# Editing a minibinder against a magnesium-dependent phosphatase 1-like protein

The target, a magnesium-dependent phosphatase 1-like protein from Protostomia: FDSSDGKVFDRSGHKIKFYPDVPKILERLTNEGIPMGVASRTACPPYARQLLKMLDWEKYFSYQEIYPGSKLTHFERFQEKSGIPYSQMLFFDDEHRNIYEISKLGVTSIFVSKGLTKKALEEGFQQFEREHS

The starting minibinder, 80 residues long: MTPRERRDARIAARLDVLLGRAMREPSEARRHALMDRALPAGIALRHSKNPEARRLILELARFVIETEGMQGDFPWPSDN

Predicted starting complex, target first:
């Protein structure tokens, strides 16, 4: 599933923006035995599920909560199904609204404006450690 | 070409047509019908080494995300 150099062009010759760190991050966390979940507020859950399959990311996520509404519901389900308390969860999102709401649960929450990069992941782990040191 | 390589190329060609049509379709219902046909083709190619198949998967993923307003729900971009 290699990208050649992180650059892909569409049929019109325009560069498709993509973030090469994401697959590497998913592989790393899987190899470390860290369970992962996807929380999506999409209005079209079937398309979101198909995207996960098409991108070959479905295998990395132990928990998938994909439906409209506040992510508070998604995280309630994560805790219910996994048995992992909120204080032991790490969350990345590109919307301030979600970060604000979920951090109130006690979940370490990291705002990512450029997607999930290696830098953002390391910052998340450092913040998690600070909150639980 | 191996039989798998021929199948992948054939599926990629079909996906190329379907995605192009979906991108030009102004009707939401008809566009969704085309996307409903395109996504299974993309899923079938998810492990293909065919360079065009991989490009089409990323292009389709981008199109679905943009059309359905999913920009914040996925760690976009796609898997490399």

The starting site centres on a target helix bearing Y47, Q50, L51 and M54, covered by the binder's second and third helices. A nearby target loop offers the charged pair D10 and R11, and the binder's tail lies beside target F18, S40 and W57.

All structures and binding outcomes here come from computation, not measurement. Each candidate makes one edit to the incumbent, the best design so far. Residues belong to the binder unless identified as the target's.

## 1. L19→D

Problem: L19, in the first helix, only grazes target R11. Would swapping the incumbent for L19→D improve predicted binding?

Solution: No, it is a large setback, and the candidate has no reliable placement on the target. So light a contact doesn't explain this. Leucine may support the binder's own fold, which a charge could disturb.

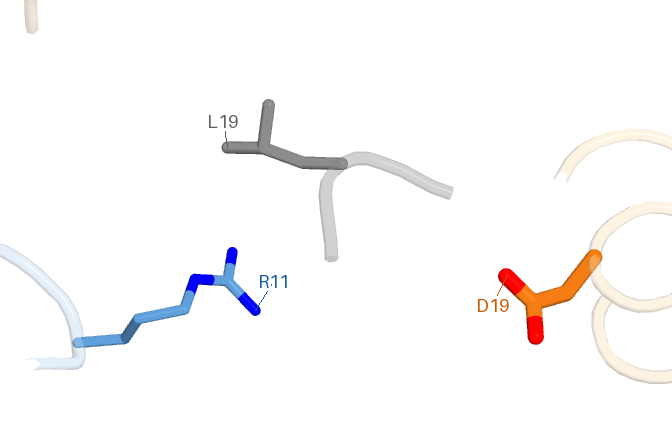
L19→D beside target R11, with the old side chain gray, the new one orange and the target blue. Throughout, dashed lines are the polar contacts of just the one model drawn; only those that persist from model to model count as bonds in the text.

## 2. W76→L

Problem: W76, in the tail, hydrogen-bonds to the backbone of target K17. Would you keep W76→L or drop it?

Solution: Either way, predicted binding hardly shifts, so the incumbent stays. Leucine's side chain cannot make that bond and instead rests against target L116, perhaps an even trade.

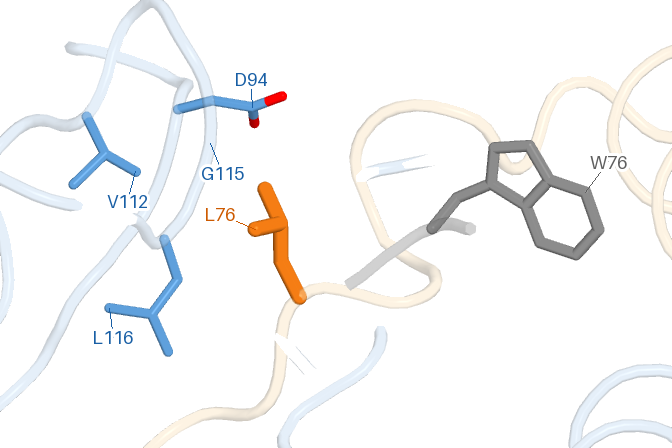
W76→L with target D94, V112, G115 and L116.

## 3. S78→V

Problem: S78, also in the tail, brushes target Y19 and W57. What does S78→V do to binding?

Solution: It enhances predicted binding, and this candidate becomes the incumbent. The binder shifts, with V78 settling against target I16, while H47, I57 and F74 gain packing against target D56, F1 and V38, respectively. A nonpolar side chain probably anchors the tail better than serine does.

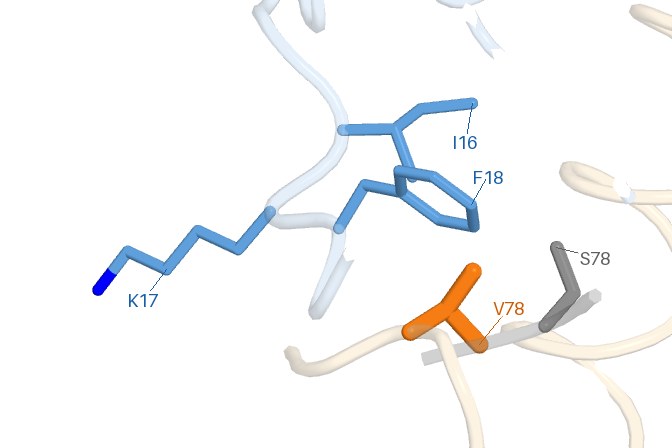
S78→V with target I16, K17 and F18.

## 4. L58→M

Problem: L58, in the third helix, sits against target F1, V8 and F18. In which direction does L58→M push binding?

Solution: Nowhere much in the prediction, so leucine stays. Methionine only skims target V8, I16 and L55, while E59 gains contact with target I16. The exact hydrophobic fit here seems to matter little.

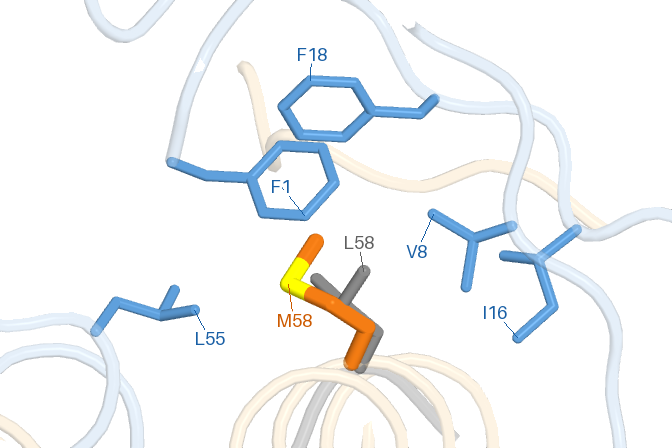
L58→M with target F1, V8, I16, F18 and L55.

## 5. E59→W

Problem: E59, in the third helix, touches target D10 and forms a salt bridge with target R11. Would E59→W improve on the incumbent?

Solution: No, it is predicted to be a lateral change and is set aside. The binder moves, and tryptophan meets target F9. The salt bridge goes, as do the contacts of D16 and L19 with target R11. New aromatic packing may offset those losses.

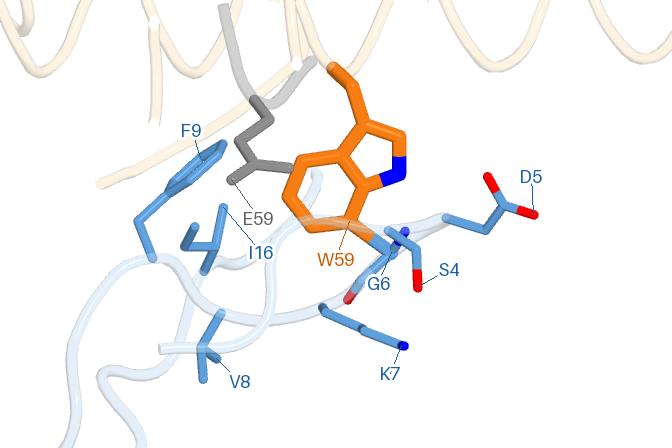
E59→W with target residues including V8, F9 and I16.

## 6. E68→M

Problem: E68, late in the third helix, leans on target Y47. Is E68→M one to keep or drop?

Solution: Either would do: modelled binding is about the same, and glutamate remains. Methionine reaches target C44 as well as Y47, and I65 meets target L51. However, H32 loses its hold on target Y47, so gains and losses plausibly cancel.

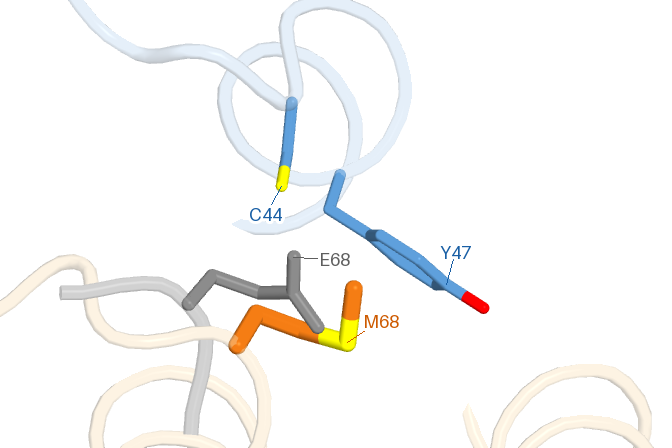
E68→M with target C44 and Y47.

## 7. I43→V

Problem: I43, in the second helix, lies across target Q50, K53 and M54. How does I43→V affect binding?

Solution: It leaves predicted binding essentially unchanged, and the incumbent stands. Valine, one carbon smaller, gives up target Q50 but still covers target K53 and M54, which is apparently enough.

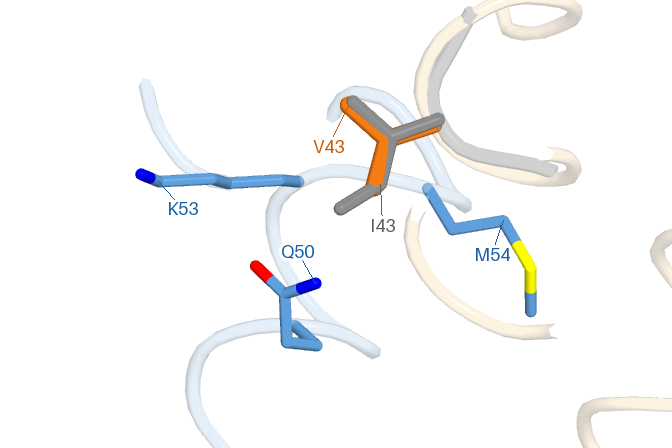
I43→V with target Q50, K53 and M54.

## 8. V78→E

Problem: The tail's V78 rests on target I16. Which way does V78→E move binding?

Solution: Downward in the prediction, so valine stays. Glutamate finds no consistent partner, the binder shifts, and D16, L19 and M23 lose contacts with target R11. A charged side chain likely prefers water, releasing the tail's nonpolar anchor.

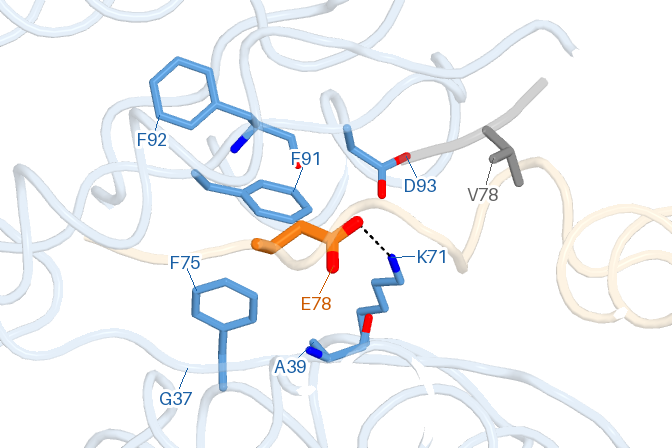
V78→E with target residues including K71, F75, F91 and D93.

## 9. R62→N

Problem: R62, in the third helix, forms a salt bridge with target D10 and lies against target I16. Would switching to R62→N give a better binder?

Solution: No, it is a predicted setback, and arginine is retained. Asparagine keeps target I16 and hydrogen-bonds to the backbone of target K17, but the salt bridge disappears and the binder moves. The short, neutral side chain probably cannot replace that charge pairing.

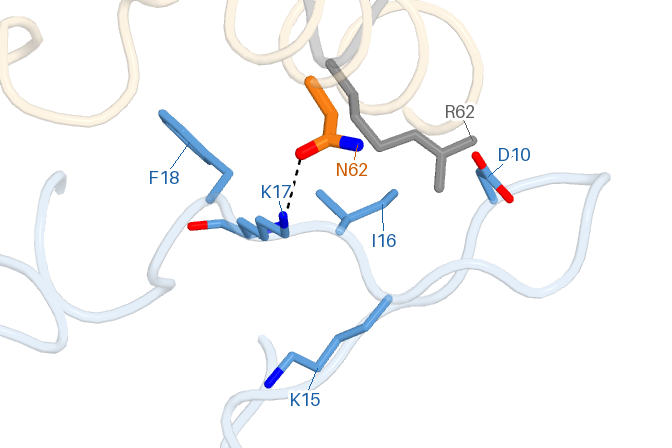
R62→N with target D10, K15, I16, K17 and F18.

## 10. L39→K

Problem: L39, in the second helix, nestles among target Y47, Q50 and M54. Should L39→K be kept or dropped?

Solution: Drop it; predicted binding suffers badly, and no dependable bound arrangement emerges. Lysine would put a charge in a largely nonpolar patch, where shedding its water is probably too costly.

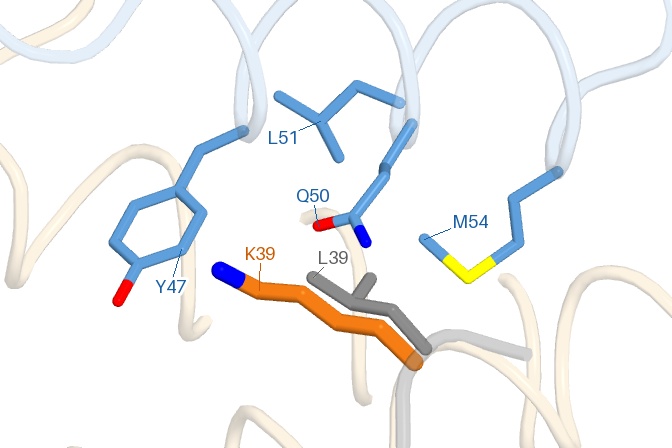
L39→K with target Y47, Q50, L51 and M54.

## 11. P77→I

Problem: The tail's P77 contacts target F18, L55 and W57 and shares a backbone hydrogen bond with target Y19. What effect does P77→I have on binding?

Solution: It enhances computed binding, giving a new incumbent. Isoleucine merely brushes target K17, so its own contacts don't explain the gain. F74 trades target V38 and F61 for target A48 and L51, and I65 also meets target L51. Removing proline's rigid ring may let neighbouring residues settle better.

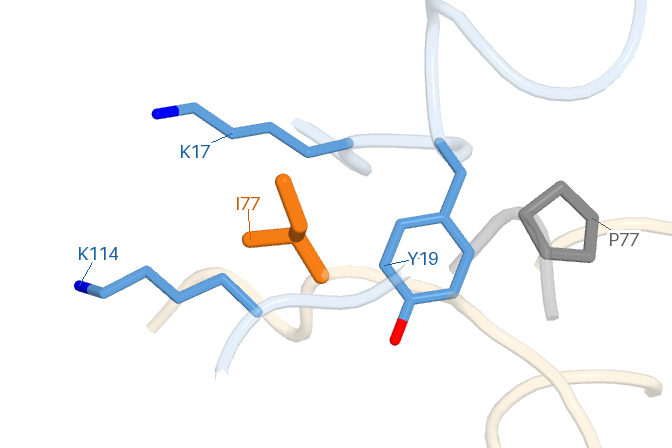
P77→I with target K17, Y19 and K114.

## 12. W76→G

Problem: In the current tail, W76 lies against target F18, Y19, L55 and W57. In which direction does W76→G push binding?

Solution: Downward, as modelled, so the edit is discarded. Glycine makes only faint contact with target V38, and the binder shifts. Losing the side chain probably costs hydrophobic packing and makes the tail floppier.

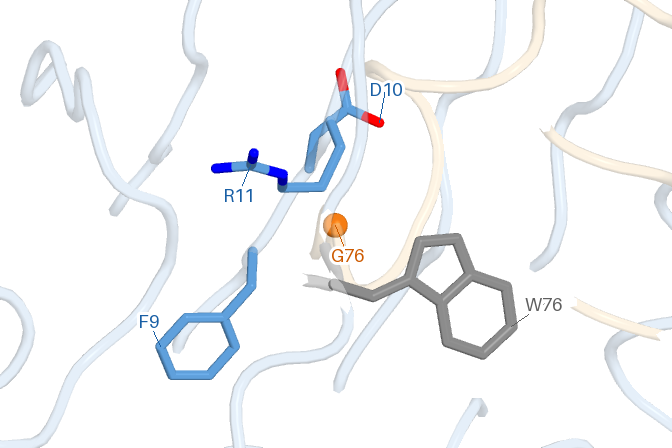
W76→G with target F9, D10 and R11.

## 13. R46→M

Problem: R46, in the second helix, presses on target M54. Would replacing the incumbent with R46→M be an improvement?

Solution: No, the prediction is a sideways step, and arginine stays. Methionine touches target K53, M54 and D56, but H47 loses its hydrogen bond to target D56. Packing seems to be enough here, with or without the charge.

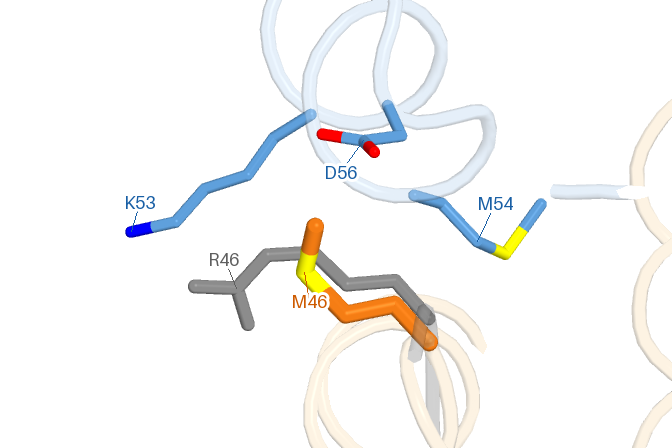
R46→M with target K53, M54 and D56.

## 14. I77→Q

Problem: The tail's I77 has just a glancing contact with target K17. Would you keep I77→Q or drop it?

Solution: Drop it; expected binding suffers. Glutamine lightly touches target P35, M36, M89 and L90. These nonpolar neighbours may suit an amide poorly, though such faint contacts leave the explanation uncertain.

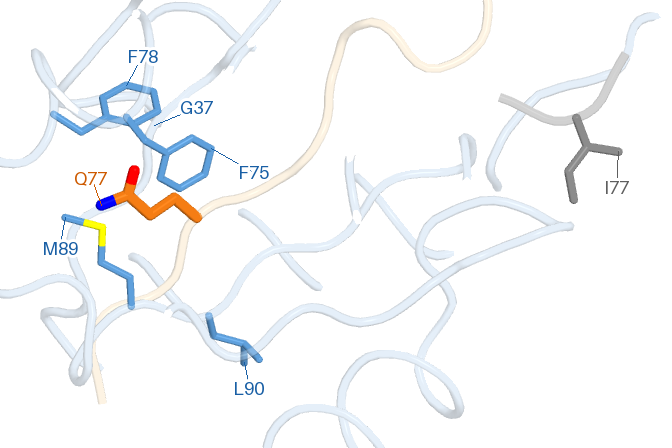
I77→Q with target G37, F75, F78, M89 and L90.

## 15. W76→L

Problem: W76 still rests on target F18, Y19, L55 and W57, in a tail that carries I77 and V78. What does W76→L do to binding in this setting?

Solution: It enhances predicted binding and is carried forward. Leucine tucks among target M36, F61, F92 and L116, while I77 gains target F78. The same edit makes little difference in candidate 2, which suggests that the two intervening tail edits help leucine reach this hydrophobic cluster.

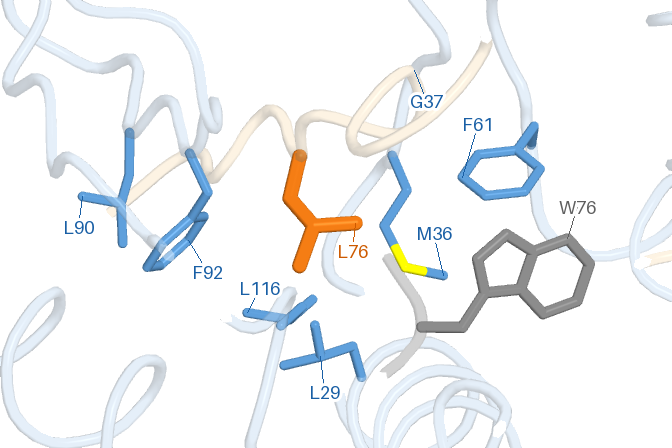
W76→L with target residues including M36, F61, F92 and L116.

## 16. D79→S

Problem: D79, near the tail's tip, sits against target P35 and I84. Where does D79→S take binding?

Solution: Predicted binding stays about level, so aspartate remains. Serine grazes a wider patch, including target I34, P35, I84 and F128. Aspartate has no salt bridge to lose here, which may explain the tolerance.

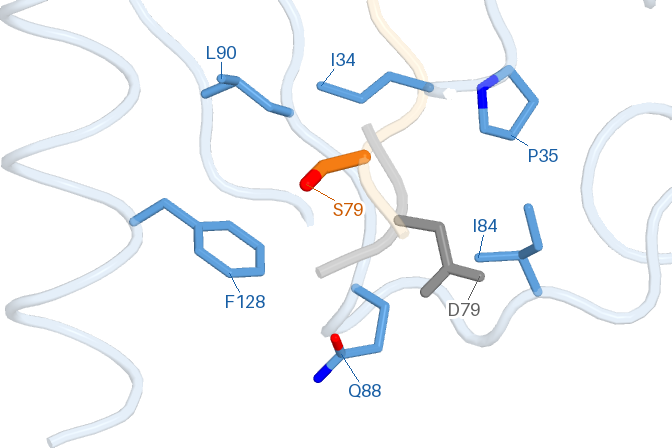
D79→S with target I34, P35, I84, Q88, L90 and F128.

## The final design

The best design is candidate 15, which combines S78→V, P77→I and W76→L and is predicted to bind far better than the start.

Its sequence: MTPRERRDARIAARLDVLLGRAMREPSEARRHALMDRALPAGIALRHSKNPEARRLILELARFVIETEGMQGDFPLIVDN

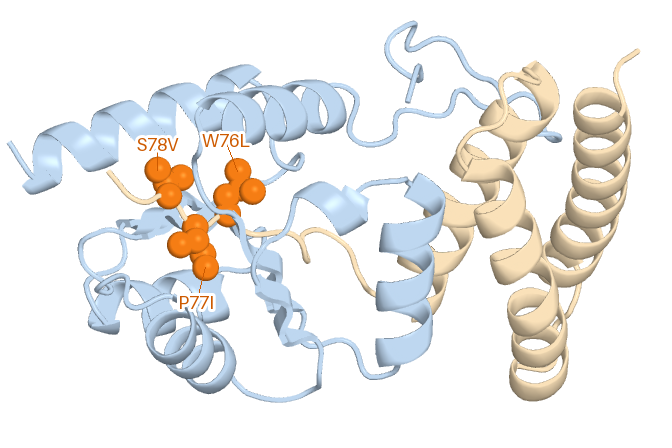
The final complex, with the target pale blue, the binder pale orange and the edited side chains L76, I77 and V78 as orange spheres.

## What this target wants

The predictions favor a hydrophobic tail. In the confidently modelled final complex, L76 sits among target M36, F61, F92 and L116, I77 meets target G37, F78 and M89, and V78 now lies against target I34 and L90. These positions are best judged together, since leucine's advantage at 76 depends on its neighbours.

On the helices, the predictions favor leucine at 39 against target Y47 and M54, arginine at 62 paired with target D10, and leucine at 19 beside target R11. Positions 43, 46, 58, 59 and 68, along with 79 in the tail, each tolerate the one substitution tried.

They disfavor putting aspartate at 19, lysine at 39 or glutamate at 78, each a charge in place of a nonpolar side chain. They also argue against giving up the salt bridge at 62, stripping 76 down to glycine, or placing polar glutamine at 77.